# Shaping a nanobody against a DUF2203 family protein

A tryptophan on a helix, with its broad aromatic ring, is the landmark of this site on a DUF2203 family protein from Chloroflexota.

Target sequence: MASEAKTMAVPRADVLRRLDRLIAEMSAVREELSRLEVARPPSAQVVEWAQKVNAAINDQTLSPEERMEVINSVPAPLRHAVAAECYRTNENVTFGWAATIAGVLSFEVPDLLRAHGVEPEFA

Starting nanobody: EVQLQASGGGFVQPGGSLRLSCAASGSTFDINIIGWFRQAPGKEREFVSAINIYGGGTSYYADSVKGRFTISRDNSKNTVYLQMNSLRAEDTATYYCAPEDAPYRRNRYDYWGQGTQVTVSS

Predicted structure:
Amino acid sequence: MASEAKTMAVPRADVLRRLDRLIAEMSAVREELSRLEVARPPSAQVVEWAQKVNAAINDQTLSPEERMEVINSVPAPLRHAVAAECYRTNENVTFGWAATIAGVLSFEVPDLLRAHGVEPEFA
Amino acid sequence: EVQLQASGGGFVQPGGSLRLSCAASGSTFDINIIGWFRQAPGKEREFVSAINIYGGGTSYYADSVKGRFTISRDNSKNTVYLQMNSLRAEDTATYYCAPEDAPYRRNRYDYWGQGTQVTVSS
């Protein structure tokens, strides 16, 4: 069997099919982006992490280091969503706490919250 | 209530180095991130750098200072440092340390204080 998959000339029709697939992939990404712009309920996983983080923030018996260990345990892809959910459900979560949970700066927090359907409250 | 005092400014030649200190006193319960800001005459105060003072100590930098400035902390002294290397004339400003979210706080406490002057000139 030859190593034909990558070394052969690519017919025009194959290139056109590849182009069609790329266009389809771009359309799928655009649709996914549209769904993210619509306010959606947080996933069960986000809710569960938000409950753990909120409990750590509200627990006055934890050291600051123990609290940060819980926050830093949040999976990286979820940190923004968890920060928004914590802000929404816990009055003790300020812009500073939301920034800490998400791993961003406070000026990024308003847009982060809006991206998750949460309206920022400026004090 | 927390009090943050910036110090360590001075006069330095271009390419030189300087280390600023931010000493914290009072309660830090609701302060997780301490930031450095600067303001040149006639300009708005701008963000320079910040550090999370608990946990792993995540650090943040404005693009204009990345690679030249290093923020660090010494929790035994309740102090945050800003090591400024490869200084340029455009770094000339009064430097302030404050809670990173200070621009969004509405309380009457003045986190900014007098600051510390950094002057970079030949």

Every structure and every change in binding here is a prediction, not a measurement. Residues are numbered sequentially along each chain, without an antibody numbering scheme. Each variant is built on and compared with the template, the best design so far.

## 1. Y104→T

Can you tell whether Y104→T, in the binder's CDR3 loop, improves or worsens binding?

Result: It worsens predicted binding.

The tyrosine lies against target F95, S106, F107 and F122, a largely aromatic patch. With threonine, the binder cannot be placed reliably. A small polar side chain probably cannot replace the ring, and Y104 stays.

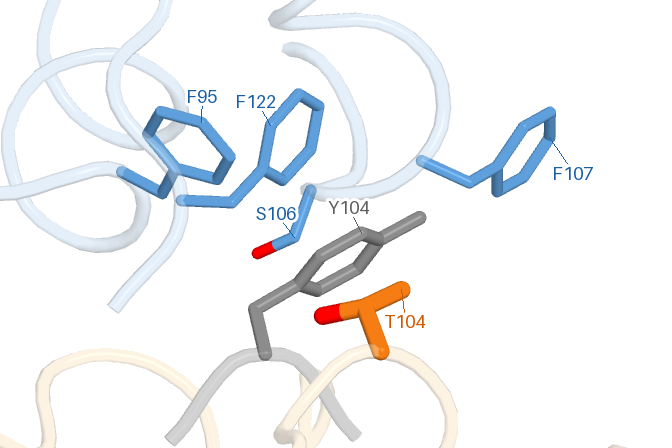
Y104→T beside target F95, S106, F107 and F122, with the old side chain gray, the new one orange and target residues blue. Here and below, any dashes link polar atoms that lie close in one sampled model; the text counts only contacts that most of the models share.

## 2. N32→Y

Does binding get worse or better with N32→Y, in CDR1?

Result: Far better, the prediction says.

Asparagine touches only target W97. Tyrosine keeps that contact, reaches target P64 and M68, and hydrogen-bonds to R67. Its long ring and polar tip seem suited to bridging these helices. This variant becomes the template.

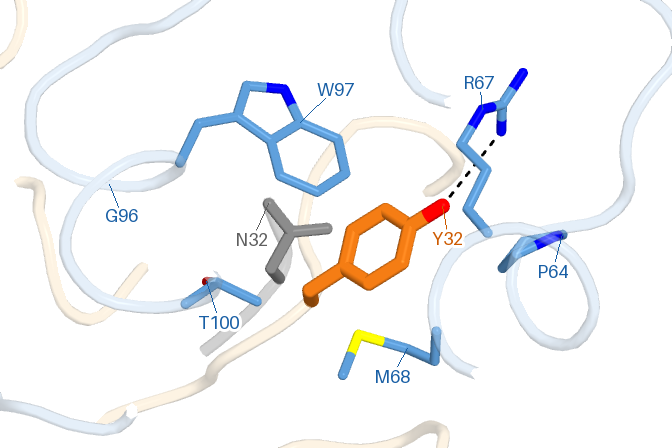
N32→Y among target P64, R67, M68 and W97.

## 3. A50→G/G55→A/D101→R

Is A50→G/G55→A/D101→R favourable or unfavourable for binding?

Result: Strongly unfavourable, as modelled.

In the template's CDR2, A50 grazes target L105, and G55 grazes target M68 and N72. In CDR3, D101 rests on target G96. The variant has no dependable placement. A bulky, oppositely charged arginine may fit poorly, but no swap can be blamed individually.

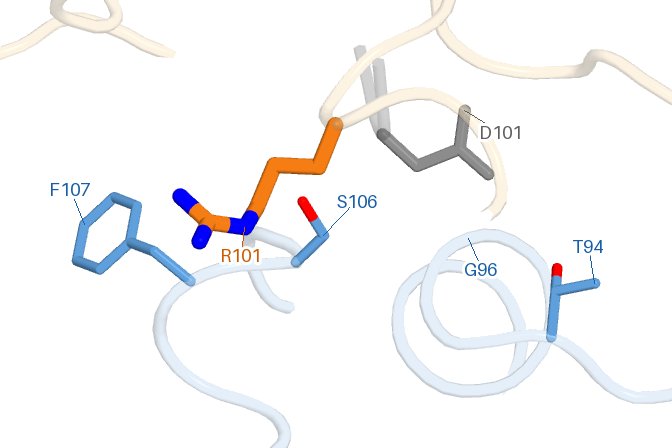
D101→R near target T94, G96, S106 and F107.

## 4. Y32→I

If we introduce Y32→I, should we expect the binder to improve?

Result: No, expect a large decline.

Isoleucine meets target W97 and T100 but loses P64, M68 and the bond to R67, apparently for lack of reach. Binder D101 gains a hydrogen bond to the backbone of target G96, which does not make up the difference.

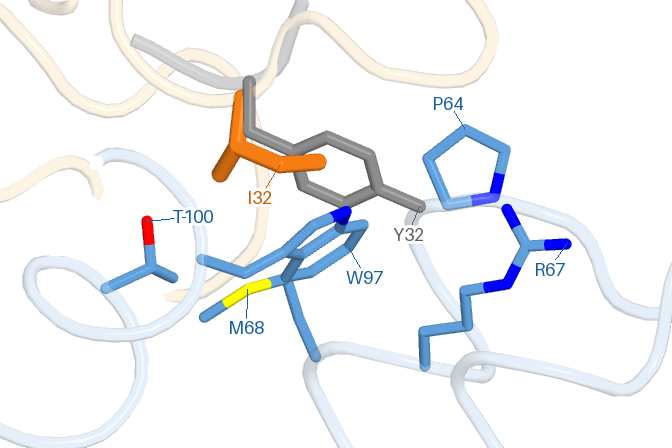
Y32→I with target P64, R67, M68, W97 and T100.

## 5. R105→L

Does R105→L, in CDR3, improve or worsen binding?

Result: It is predicted to worsen it.

Arginine only brushes A123, the target's last residue, and leucine makes no lasting contact. The positive charge may matter, but the contacts do not explain the decline.

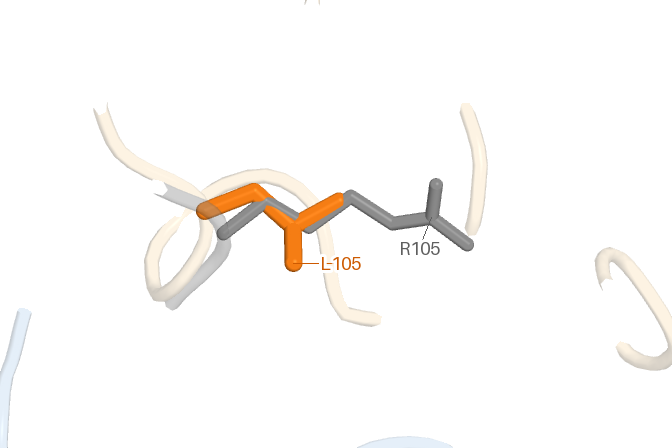
R105→L, with no target residue close enough to draw.

## 6. E100→S

Would you say binding gets worse or better with E100→S, in CDR3?

Result: Far worse, by prediction.

Glutamate lies against target L105 and S106, hydrogen-bonding to both the backbone and side chain of S106. Serine keeps only the side-chain bond, probably being too short for the rest. Binder D101 gains a bond to the target G96 backbone without rescuing the variant.

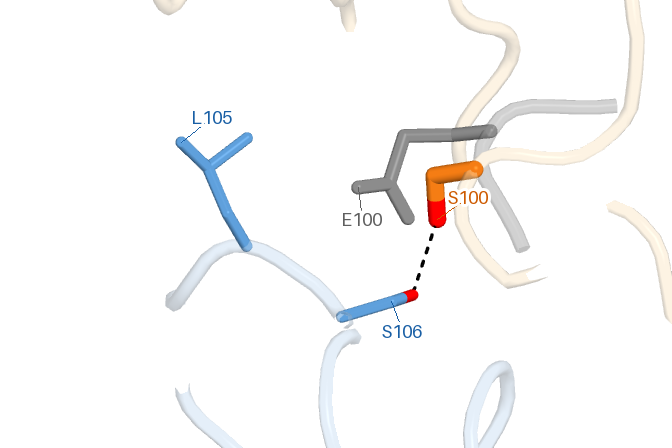
E100→S beside target L105 and S106.

## 7. Y32→G

Would you call Y32→G favourable or unfavourable for binding?

Result: Highly unfavourable, as computed.

Glycine removes the side chain that spans target P64, R67, M68 and W97, and no trustworthy binding arrangement emerges. Added flexibility in CDR1 may compound the loss.

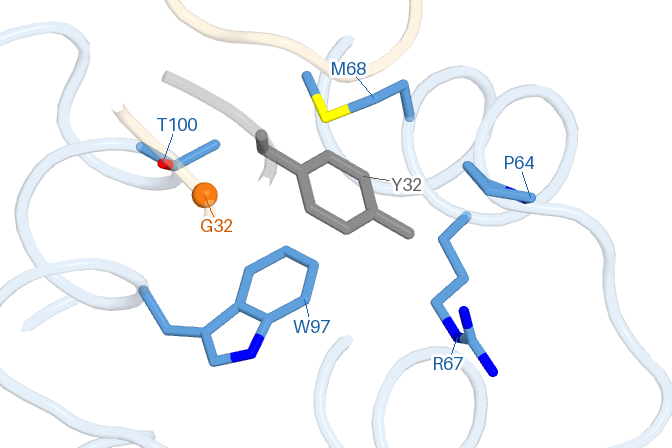
Y32→G with target P64, R67, M68 and W97.

## 8. Y32→L

Should we expect Y32→L to improve the binder?

Result: No, expect a steep decline.

Leucine settles on target W97 and T100, leaving P64, R67 and M68. Elsewhere, binder F29 meets target R67, binder D101 bonds to the target G96 backbone, and binder R106 forms a salt bridge with target E121. These scattered gains apparently cannot replace the tyrosine.

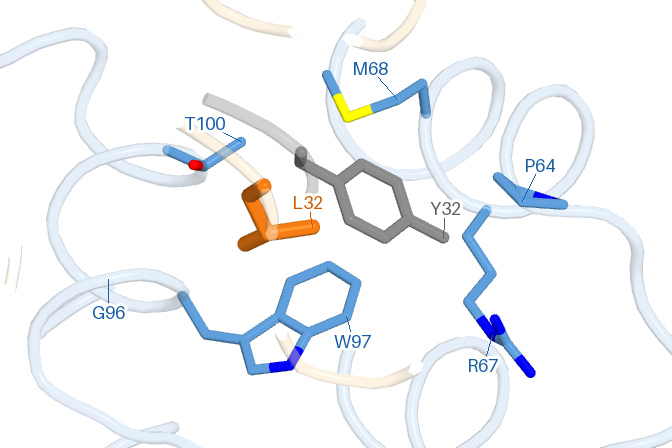
Y32→L among target P64, R67, M68, W97 and T100.

## 9. Y32→V

Can you tell whether Y32→V improves or worsens binding?

Result: It greatly worsens modelled binding.

Valine sits against target G96, W97 and T100, seemingly too short to reach P64, R67 or M68. Binder D101 gains the bond to the target G96 backbone, while binder F47 and Y54 lose target L105 and E65, respectively. A local swap can unsettle other parts of the interface.

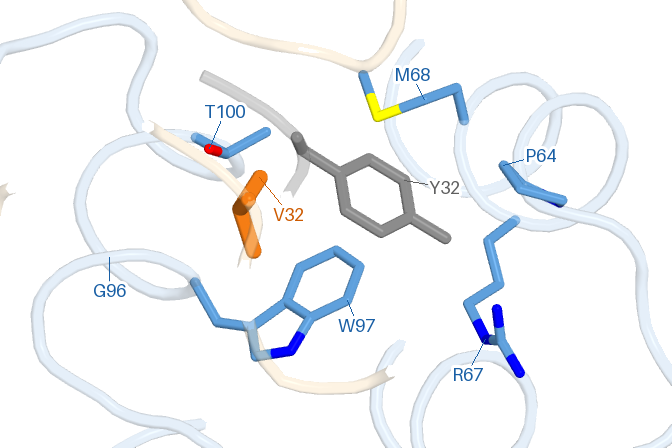
Y32→V with target P64, R67, M68, G96, W97 and T100.

## 10. R105→F

Does binding get worse or better with the R105→F variant?

Result: Much worse, according to the prediction.

Arginine's faint touch on target A123 disappears, and phenylalanine finds no stable partner. A hydrophobic side chain may suit this part of CDR3 poorly, though the contacts leave the size of the drop unexplained.

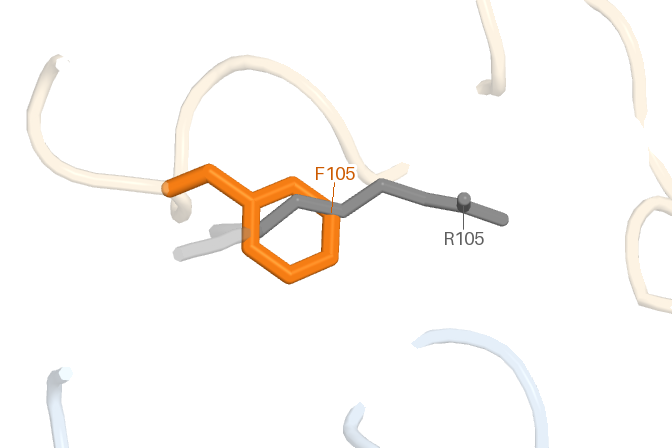
R105→F, with no target residue within drawing range.

## 11. F29→N/N52→Q/Y104→W

Is F29→N/N52→Q/Y104→W, with a swap in each CDR, favourable or unfavourable?

Result: Favourable for predicted binding.

Binder N29 rests on target P64, where F29 has no consistent contact. Binder Q52, like N52, skims target M68 and T100, and now G103 too. Binder W104 keeps target F95, S106 and F107, reaches F122, which the template's tyrosine no longer does, and hydrogen-bonds to S106. The backbone of binder G55 also bonds to target E65.

Tryptophan's larger ring plausibly suits the aromatic patch, but the credit cannot be divided. All three swaps enter the template.

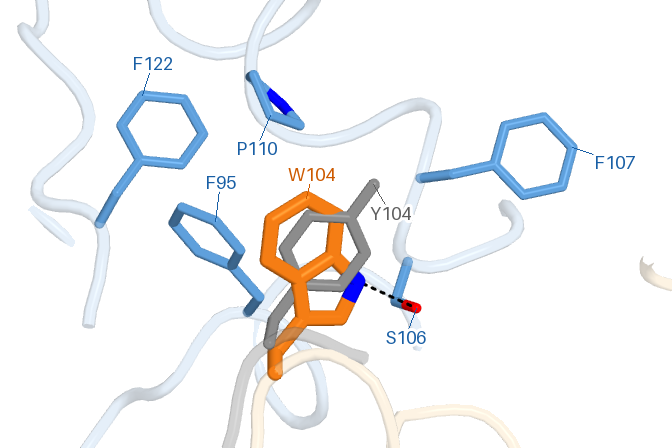
Y104→W among target F95, S106, F107, P110 and F122.

## 12. Y32→P/Y54→D/D101→I

If we introduce Y32→P/Y54→D/D101→I, should the binder improve?

Result: No, expect a large decline.

In this template, Y32 touches target T100 alongside its earlier partners, Y54 in CDR2 covers target P64 and E65, and D101 meets target G96. The variant cannot be positioned with confidence. Proline may distort CDR1 and aspartate may repel target E65, but the effects are inseparable.

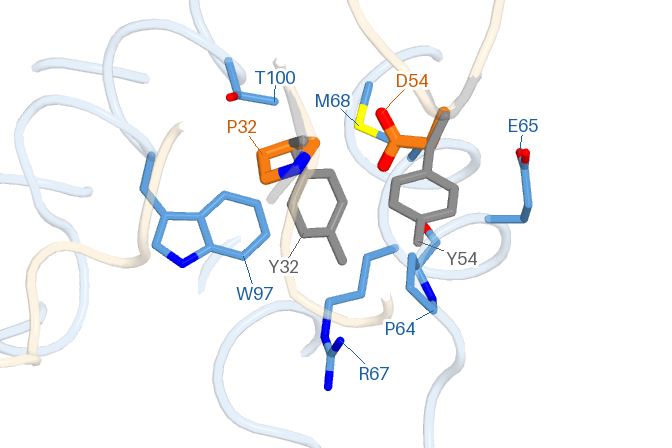
Y32→P/Y54→D laid onto the template's pose, near target P64, E65, R67, M68 and W97.

## 13. D101→E

Does D101→E improve or worsen binding?

Result: It sharply worsens computed binding.

Glutamate keeps the contact with target G96 and adds hydrogen bonds to that residue's backbone and to target T94. Binder W104 gains target P110, while binder Y60 loses a bond to the target G103 backbone. The longer side chain might strain CDR3, but the contacts do not account for so large a fall.

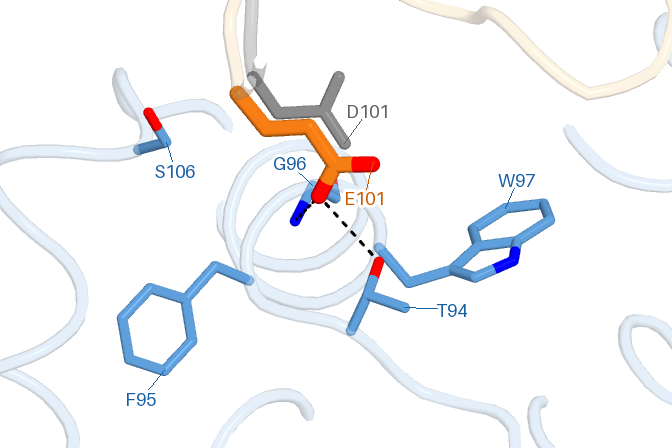
D101→E beside target T94, F95, G96 and W97.

## 14. Y32→G

On the present template, does binding get worse or better with Y32→G?

Result: Far worse, as predicted for the earlier template too.

Without the side chain that meets target P64, R67, M68, W97 and T100, the binder's placement is uncertain. The swaps adopted in variant 11 do not appear to make it dispensable.

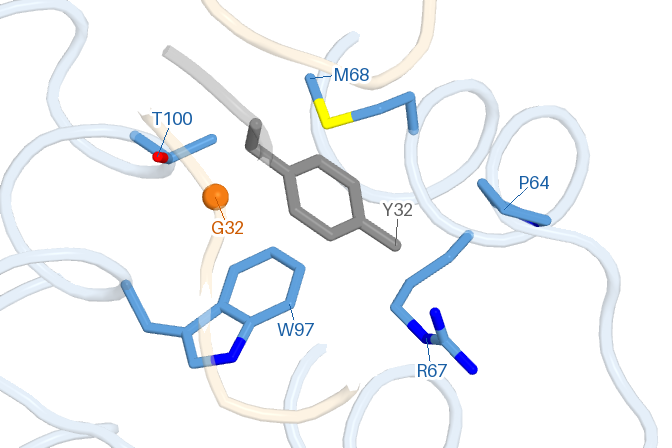
Y32→G near target P64, R67, M68, W97 and T100.

## 15. Y32→F/E100→L/R106→Y

Would you judge Y32→F/E100→L/R106→Y favourable or unfavourable?

Result: Very unfavourable for predicted binding.

Phenylalanine lacks the hydroxyl for bonding to target R67, leucine cannot supply glutamate's bonds to target S106, and tyrosine replaces the CDR3 arginine resting on target A123. No reliable complex emerges. Lost polar contacts are a plausible cause, though no swap is isolated.

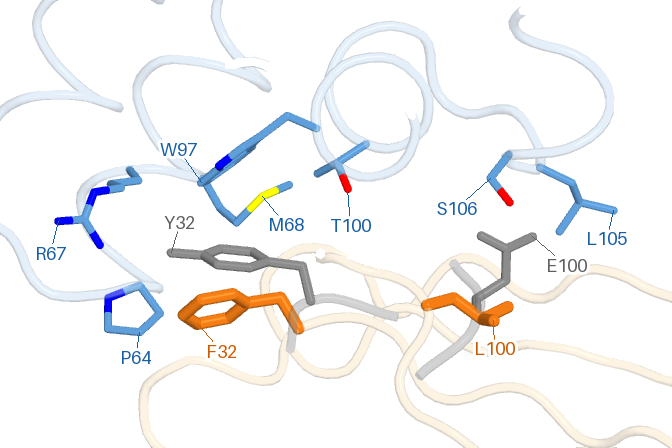
Y32→F/E100→L laid onto the template's pose, with target R67, W97, L105 and S106.

## 16. Y32→S

Should we expect an improvement from Y32→S?

Result: No, expect a severe decline.

Serine touches target W97 and T100 and hydrogen-bonds to T100 and the G96 backbone, but gives up P64, R67 and M68. Binder D101 gains interactions with target T94, F95 and G96. Meanwhile binder N29 loses target P64, binder Y54 loses target E65, and binder Y60 loses its bond to target G103. A hydroxyl seems insufficient without the ring's reach.

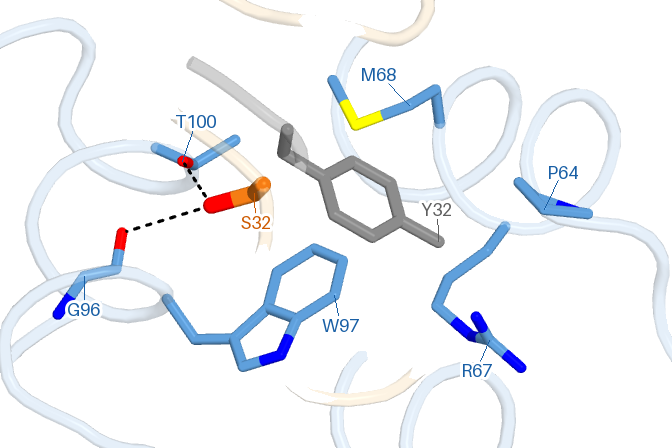
Y32→S among target P64, R67, M68, G96, W97 and T100.

## 17. I33→V

Can you tell whether I33→V, in CDR1, improves or worsens binding?

Result: It improves predicted binding.

Isoleucine lightly touches target T100 and V104, and valine only T100. Binder Y32 loses target T100, and binder Y60 loses its bond to the target G103 backbone. These losses do not explain the gain, though a smaller side chain may let the loop settle. The swap is kept.

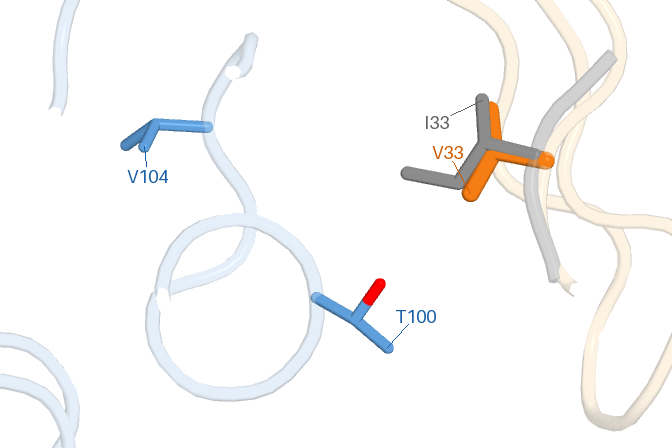
I33→V beside target T100 and V104.

## What this target wants

The best design carries F29→N/N32→Y/I33→V/N52→Q/Y104→W. It is predicted to bind far better than the start, with a confidently modelled interface.

Final sequence: EVQLQASGGGFVQPGGSLRLSCAASGSTNDIYVIGWFRQAPGKEREFVSAIQIYGGGTSYYADSVKGRFTISRDNSKNTVYLQMNSLRAEDTATYYCAPEDAPWRRNRYDYWGQGTQVTVSS

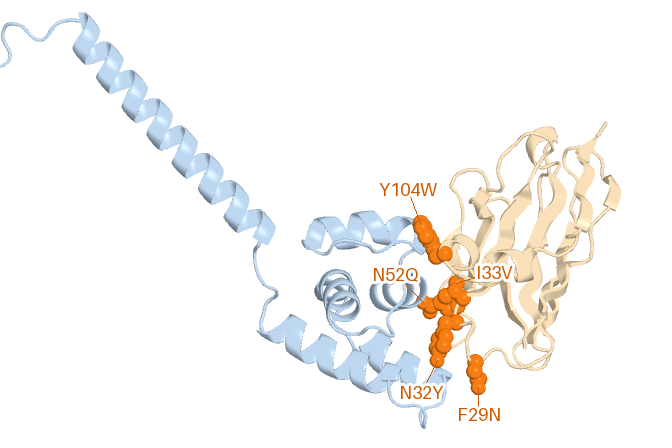
The final complex, with the target pale blue, the binder pale orange and side chains that differ from the start as orange spheres.

The predictions favour tyrosine at binder position 32, spanning from target W97 to P64, R67 and M68. They favour a large aromatic at binder 104, against target F95, F107 and F122, and glutamate at binder 100, bonding to target S106. Around these, binder N29, Y54 and G55 meet target P64 or E65, while framework F47 and Y60 cover target L105, though none of these is tested alone.

For less evident reasons, the predictions also prefer binder V33, D101 and R105. They argue against small or aliphatic side chains at binder 32, short polar ones at 100 or 104, a longer acid at 101 and hydrophobic ones at 105, even when a swap brings new contacts elsewhere.